Substitutions in a nanobody against an Arthrobacter abasic site processing protein

Our target is the abasic site processing protein from Arthrobacter: MCGRFSVGFEADDLSRKLDALLRDDTVYPSPALQFNPTDPVTFLRGRNGDDGSLRRELAVGRWGLIPSFAETFDSRLPSWNARSETAATLPSFKASLQKWRAVVPVSAYYEYKKSGPGRKDPKQRYIVEPDGDIITFAGLFAFWRDESVADNRDPRAWRLSCSILTMPTPPEEAHAGLHYLHDRLPVPLAPDMINDWIDPGEKNGAGLLDAVLADAYGVASSWKLRPVDLVDGNTRLVEVPNPVA

Our starting binder is a nanobody of 126 residues: EVQLVESGGGLVQPGGSLRLSCAASGFKRFISAMYWVRQAPGKGLEWVATIGSFGSSEYYVDSVKGRFTISRDNAKKSLYLQMNSLRAEDTAVYYCARDLNLNKPIDPSNLSGLYRGQGTLVTVSS

Structure prediction before any mutation:
Amino acid sequence: MCGRFSVGFEADDLSRKLDALLRDDTVYPSPALQFNPTDPVTFLRGRNGDDGSLRRELAVGRWGLIPSFAETFDSRLPSWNARSETAATLPSFKASLQKWRAVVPVSAYYEYKKSGPGRKDPKQRYIVEPDGDIITFAGLFAFWRDESVADNRDPRAWRLSCSILTMPTPPEEAHAGLHYLHDRLPVPLAPDMINDWIDPGEKNGAGLLDAVLADAYGVASSWKLRPVDLVDGNTRLVEVPNPVA
Amino acid sequence: EVQLVESGGGLVQPGGSLRLSCAASGFKRFISAMYWVRQAPGKGLEWVATIGSFGSSEYYVDSVKGRFTISRDNAKKSLYLQMNSLRAEDTAVYYCARDLNLNKPIDPSNLSGLYRGQGTLVTVSS
Repeated sequence: MCGRFSVGFEADDLSRKLDALLRDDTVYPSPALQFNPTDPVTFLRGRNGDDGSLRRELAVGRWGLIPSFAETFDSRLPSWNARSETAATLPSFKASLQKWRAVVPVSAYYEYKKSGPGRKDPKQRYIVEPDGDIITFAGLFAFWRDESVADNRDPRAWRLSCSILTMPTPPEEAHAGLHYLHDRLPVPLAPDMINDWIDPGEKNGAGLLDAVLADAYGVASSWKLRPVDLVDGNTRLVEVPNPVA
Repeated sequence: EVQLVESGGGLVQPGGSLRLSCAASGFKRFISAMYWVRQAPGKGLEWVATIGSFGSSEYYVDSVKGRFTISRDNAKKSLYLQMNSLRAEDTAVYYCARDLNLNKPIDPSNLSGLYRGQGTLVTVSS
């Protein structure tokens, strides 16, 4: 998983598509062709009622997870991705996998394919698009306590951040395009897994992750790739003629 | 074919106990929230209990709290309801259930949208 995706939906549109509530105290990012690591991004989280009901809520956080034990709300580590192979054991991610799972909704994502092994070899941006109009990535989120705000009940006392889980790309027979594009795949969720994934009452996050990974290649099987460039300060997307194989 | 099959109902005196079972088959995945709901003679459906996908969370209607226990065994694709201190008002057909439309938030109060088995009759009578 790279550090680039597009969101073409306003917050109200995401709210309707995901049956999720908006927060009155939150400024949601506007649609953009490209979001980068450390940008604020919209993500979905769950909240339980007394009967086991699950309310879906759209939150905003830094794309790049900052664990609760960090000294500052900053990191130079590439925590915008969390490798599914180690998320259950790494200190930065394990608590979030146990309780604070997220869904990161996107319109598409970008990945780069190099023409050769050299650092100076040209690379081609590809957009990866769903068959429908949305991809829902499996992610993690964390709360960070801002100690400069004295009252724990003050919304400014808690800052949010998130990460997108990654896995190996599918084998060639499952999806040749993704197989040859890159060696990591951002983990997609089937729509019918979203409730279980975001349920904070479920403490077996590792078991949920196994189930999500087992479905992931099937979810990604319909995705299409095409070569593109972003121009005019990433405000316009242009198609590129098919590169030489 | 998806299938939920309930069993373990019967006739029991007030204060007695029963253990209901539900066997699931044909689902793409068993990992999902599951429910017990019941329907007393001539009445509508009533939500009884909810259990989360791995059994980490359990929820009960107030009238059965402390008397009923929901549990699951995911390896056996089975759901259970242990019913103790039974009362006449617990008489009903009991169904295990799950929501087939998992694209929407979980709402146990929307009982008509749940997929249910055939049910098992529990009669509590002197």

Numbering runs sequentially along each chain, without an antibody scheme. Every structure and outcome here comes from computational prediction, and none is measured.

The site is rich in acidic residues. The target's helical Asp192, Asp196 and Asp215 face the binder's CDR1 and neighbouring loops. CDR2 lies along the target loop from Gly201 to Asn204, with binder Phe54 reaching target Gly207 and Leu208. CDR3 meets target Asn195 and the strand carrying Leu54 and Arg56.

Let us begin: does Ser32His raise predicted binding? It does, by a large margin, and becomes the running best. In CDR1, the serine only grazes target Asp196, whereas histidine hydrogen-bonds to it and rests against it. Binder Ile31 also gains contact with target Met193, and binder Ser53 with target Glu202. The longer side chain seems to bridge a gap that serine leaves open.

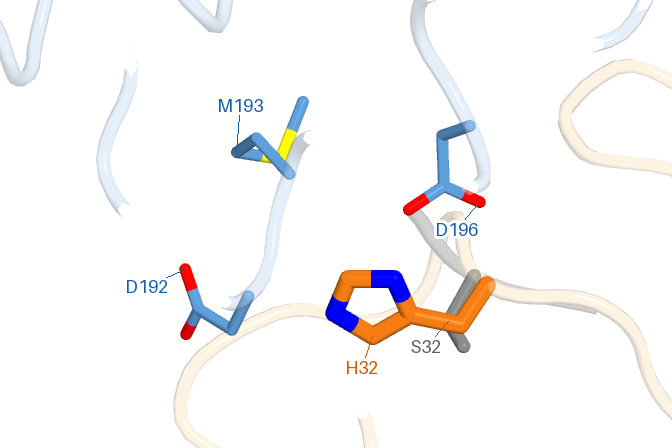
Ser32His, with the old side chain gray, the new one orange, and target Asp192, Met193 and Asp196 blue. Dashes in these pictures mark polar contacts in a single prediction; the text counts only contacts that most of the models share.

True or false: Leu102Lys would outperform the running best in modelled binding? False, it would underperform, so leucine stays. This CDR3 lysine touches target Pro191 and Asp192 without forming a salt bridge, and its backbone hydrogen bond moves from target Asn195 to Arg56. Binder His32 gains contacts, but binder Arg29 loses its salt bridge to target Asp192, which may explain why extra positive charge fails to pay.

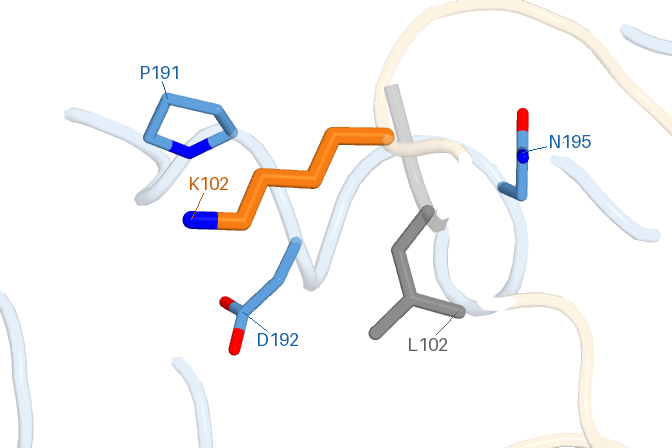
Leu102Lys beside target Pro191, Asp192 and Asn195.

Is Phe54His a predicted improvement or a regression? A large regression. The CDR2 phenylalanine lies against target Glu202, Asn204, Gly207 and Leu208. With histidine the binder cannot be placed reliably, so we can only infer that a polar ring suits this patch poorly.

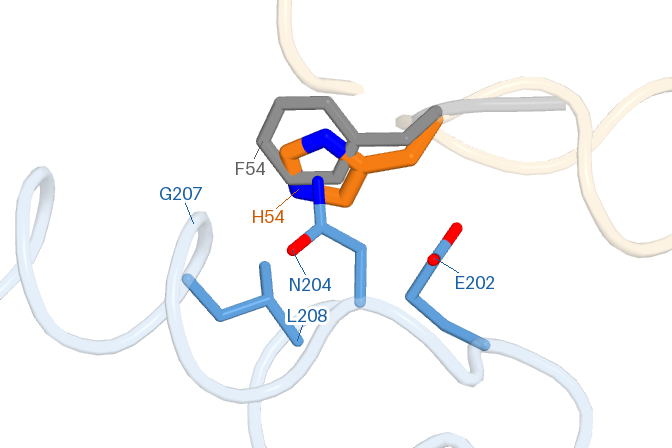
Phe54His laid onto the earlier design's pose, with target Glu202, Asn204, Gly207 and Leu208.

Can you say whether Ser109Tyr raises computed binding? It doesn't; it lowers it sharply. The CDR3 serine brushes target Asp51, and tyrosine finds no lasting partner. Elsewhere CDR1 both gains and loses contacts, and binder Thr50 loses its hydrogen bond to the backbone of target Asp51. These scattered changes do not clearly explain so large a drop.

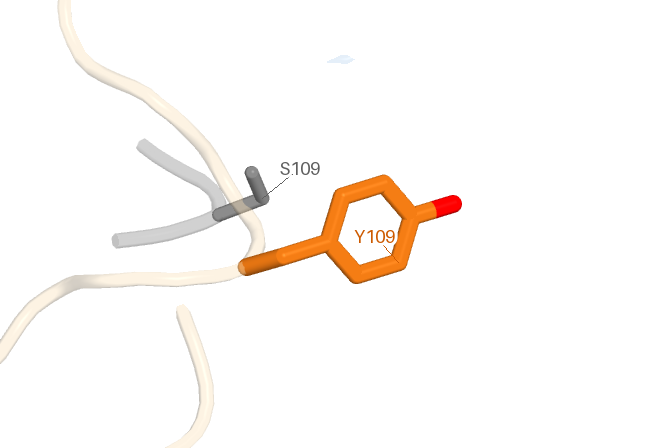
Ser109Tyr, with no target residue near enough to be drawn.

Would Ser56Ile beat the running best, true or false? False, it is predicted to fall far behind. In CDR2, the serine hydrogen-bonds to target Glu202 and lies against both it and Lys203. Isoleucine keeps only the Lys203 contact, the binder shifts, and binder Ser57 leaves target Gly201. The missing hydroxyl is a likely cause.

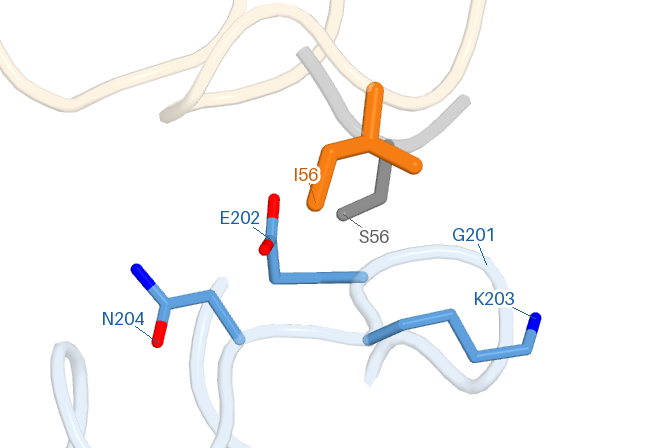
Ser56Ile against target Gly201, Glu202, Lys203 and Asn204.

In predicted binding, is Ser53Leu a step forward or back? A long step back. Binder Ser53, also in CDR2, hydrogen-bonds to target Asp196 through its side chain and to Glu202 through its backbone. The leucine variant yields no trustworthy arrangement of the complex. Plausibly, a bulky nonpolar group cannot settle between those acids.

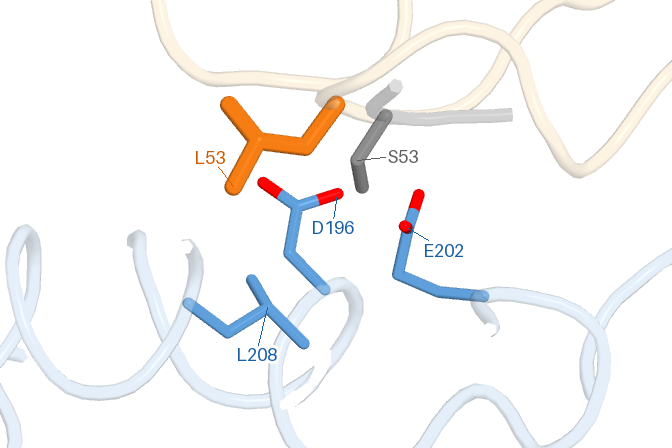
Ser53Leu with target Asp196, Glu202 and Leu208.

Does Phe54Leu strengthen modelled binding? It doesn't; the prediction is about flat, and we keep phenylalanine. Leucine preserves the backbone hydrogen bond to target Glu202 and touches the same residues, including Gly207 and Leu208. Set beside histidine, this round suggests that hydrophobic character matters more here than an aromatic ring.

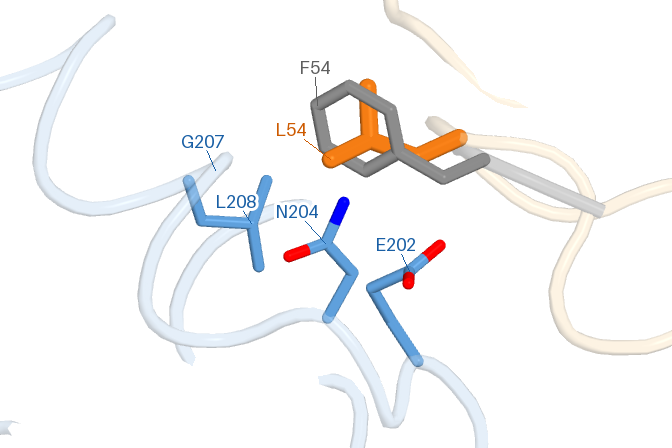
Phe54Leu among target Glu202, Asn204, Gly207 and Leu208.

True or false: Ser53Asp would outperform the running best? False, it is expected to underperform badly. Again no dependable pose emerges, so there are no new contacts to read. A hydroxyl that can donate a hydrogen bond to target Asp196 gives way to a carboxylate, which Asp196 and Glu202 would probably repel.

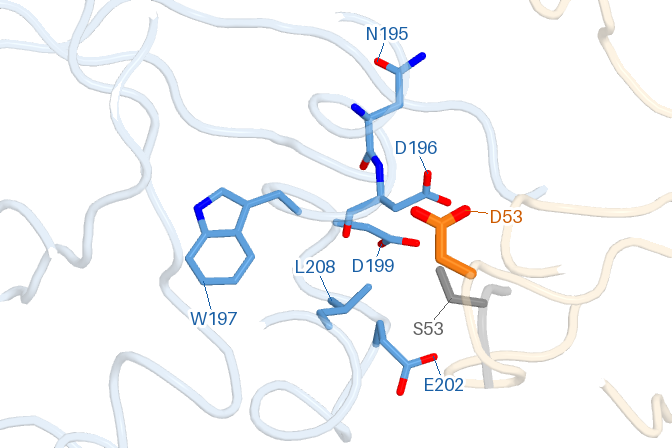
Ser53Asp laid onto the earlier design's pose, near target Asp196, Asp199 and Glu202.

Is Gly52Ser an improvement or a regression in computed binding? An improvement, and it joins His32 in the running best. The binder's CDR2 glycine scarcely reaches target Glu202, while serine hydrogen-bonds to it, apparently supplying a donor with little added bulk. Binder Lys28 also gains a salt bridge to target Asp215, and binder Ser57 a hydrogen bond to the backbone of target Gly201.

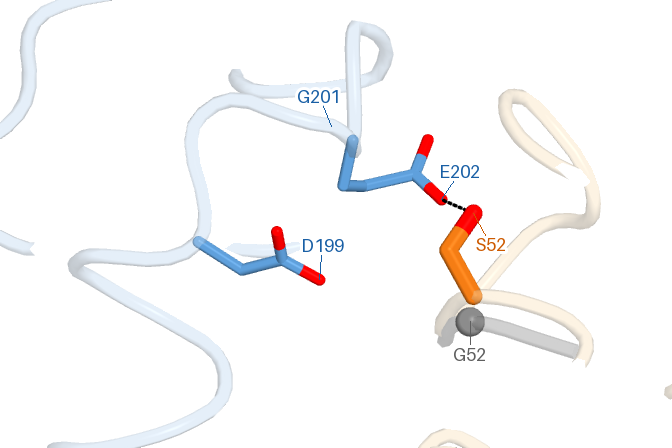
Gly52Ser beside target Asp199, Gly201 and Glu202.

Does Phe54Gln raise predicted binding? It doesn't; it lowers it. Glutamine keeps the backbone bond to target Glu202 but loses touch with Gly207. Next door, binder Ser53 gives up its hydrogen bonds to target Asp196 and Glu202, and binder Lys28 loses its salt bridge. A polar amide seems to seat this loop less well than a hydrophobic group.

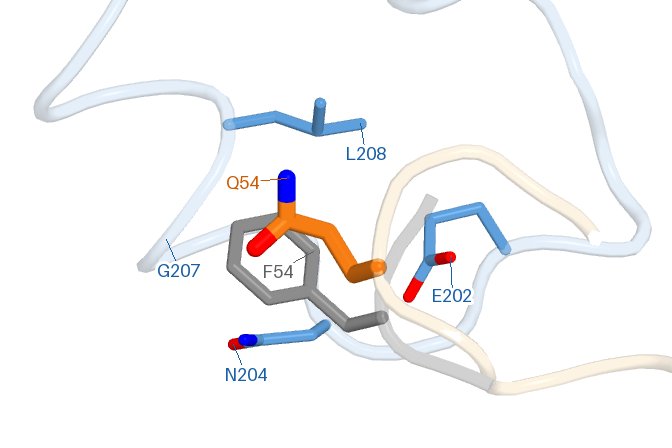
Phe54Gln with target Glu202, Asn204, Gly207 and Leu208.

True or false: Pro108Leu would surpass the running best in modelled binding? True, and the substitution is carried forward. At this CDR3 position, proline and leucine both rest against target Asp51 and Ser53. Leucine might fit more snugly or free the backbone, but the unchanged contacts leave the gain unexplained.

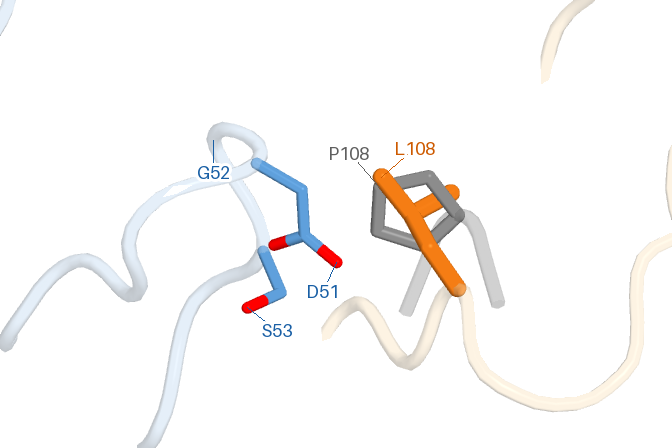
Pro108Leu against target Asp51, Gly52 and Ser53.

With Leu108 in the binder, is Phe54Gln a predicted improvement or a regression? A regression, this time a large one. Glutamine again misses target Gly207, and binder Ser53 again loses both hydrogen bonds, now along with its packing against target Glu202. The repetition suggests that the side chain at 54 helps position its neighbour.

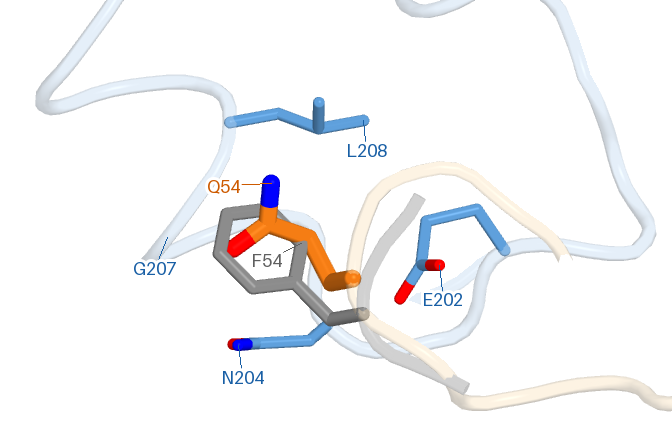
Phe54Gln in this round, with target Glu202, Asn204, Gly207 and Leu208.

Would you say that Ser52Phe raises computed binding? It doesn't; it lowers it greatly. The ring finds contacts with target Gly52, Asp199 and Gly201, but forfeits the serine's hydrogen bond to target Glu202. Touching more surface appears to be a poor trade for a small, well-placed donor.

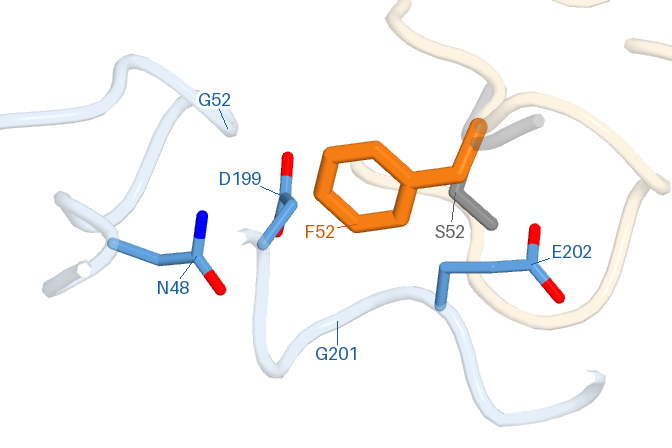
Ser52Phe among target Asn48, Gly52, Asp199, Gly201 and Glu202.

True or false: Phe54His + Asn103Glu would outperform the running best? False, its predicted binding is far weaker. The binder shifts, and its His54 retains only target Leu208. In CDR3, Asn103 has a backbone hydrogen bond to target Arg56, whereas glutamate holds no stable contact. Histidine has already fared badly alone, so we cannot tell what harm, if any, the glutamate adds.

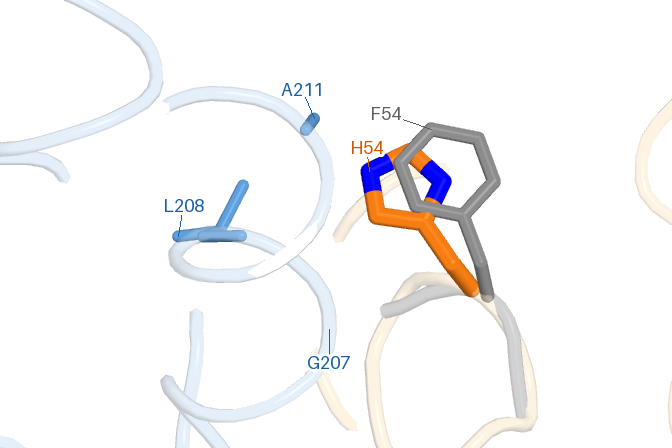
Phe54His, with the old binder laid onto the new pose, near target Gly207, Leu208 and Ala211.

Is Ser56Thr + Asp99Asn an improvement or a regression in modelled binding? An improvement, and both are kept. Threonine, branched like isoleucine but bearing a hydroxyl, preserves the hydrogen bonds to target Glu202 and the Lys203 backbone and adds one to the Gly201 backbone, though the bond from its own backbone to Glu202 goes. In CDR3, Asp99 has no consistent partner, while asparagine skims target Asn195 and removes a negative charge near an acidic surface. Binder Arg29 also gains contact with target Ala211, and binder Asn103 with target Pro191 and Asp192. Neither substitution is tested alone, so neither can claim the credit.

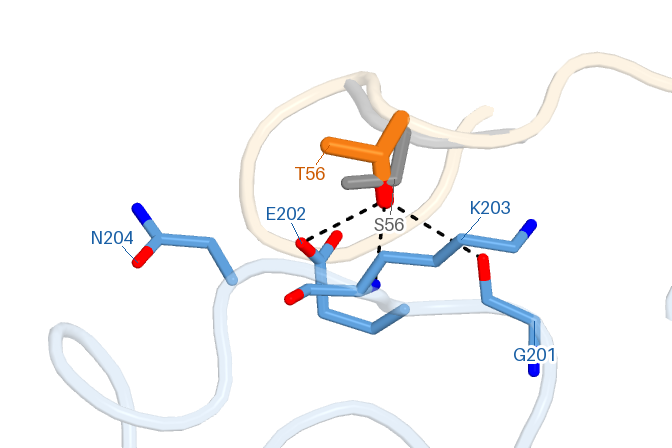
Ser56Thr against target Gly201, Glu202, Lys203 and Asn204.

The best of the series carries Ser32His + Gly52Ser + Ser56Thr + Asp99Asn + Pro108Leu. It ranks far above the start in predicted binding, and its interface is modelled with confidence.

Its sequence is: EVQLVESGGGLVQPGGSLRLSCAASGFKRFIHAMYWVRQAPGKGLEWVATISSFGTSEYYVDSVKGRFTISRDNAKKSLYLQMNSLRAEDTAVYYCARNLNLNKPIDLSNLSGLYRGQGTLVTVSS

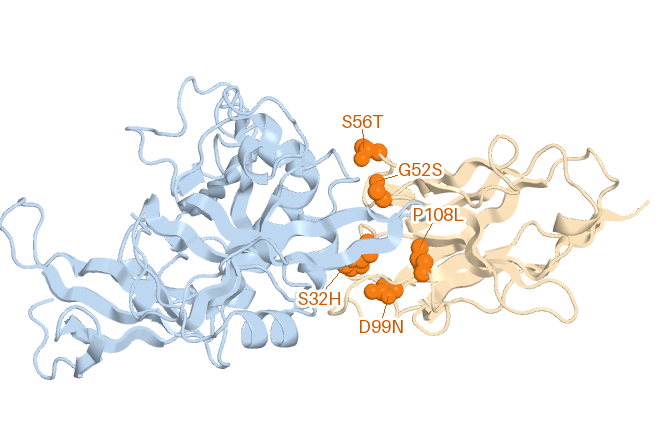
The whole final complex, with the target pale blue, the binder pale orange and the side chains that differ from the start as orange spheres.

What, then, does this target want? The predictions favor hydrogen-bond donors facing its acids: histidine at binder position 32 for target Asp196, and small hydroxyl side chains at binder positions 52, 53 and 56 around target Glu202. At binder position 54 they favor a hydrophobic group, phenylalanine or leucine, over target Gly207 and Leu208. Around this core, binder Lys28 and Arg29 pair with target Asp215, and binder Ile106 bonds backbone to backbone with target Leu54. In CDR3, leucine is preferred to lysine at 102 and to proline at 108.

The predictions disfavor bulky nonpolar groups at binder positions 52, 53 and 56, aspartate at 53, histidine or glutamine at 54, and tyrosine at 109. Even on this acidic surface, they favor a donor of suitable size in a suitable place over the added positive charge tried at 102.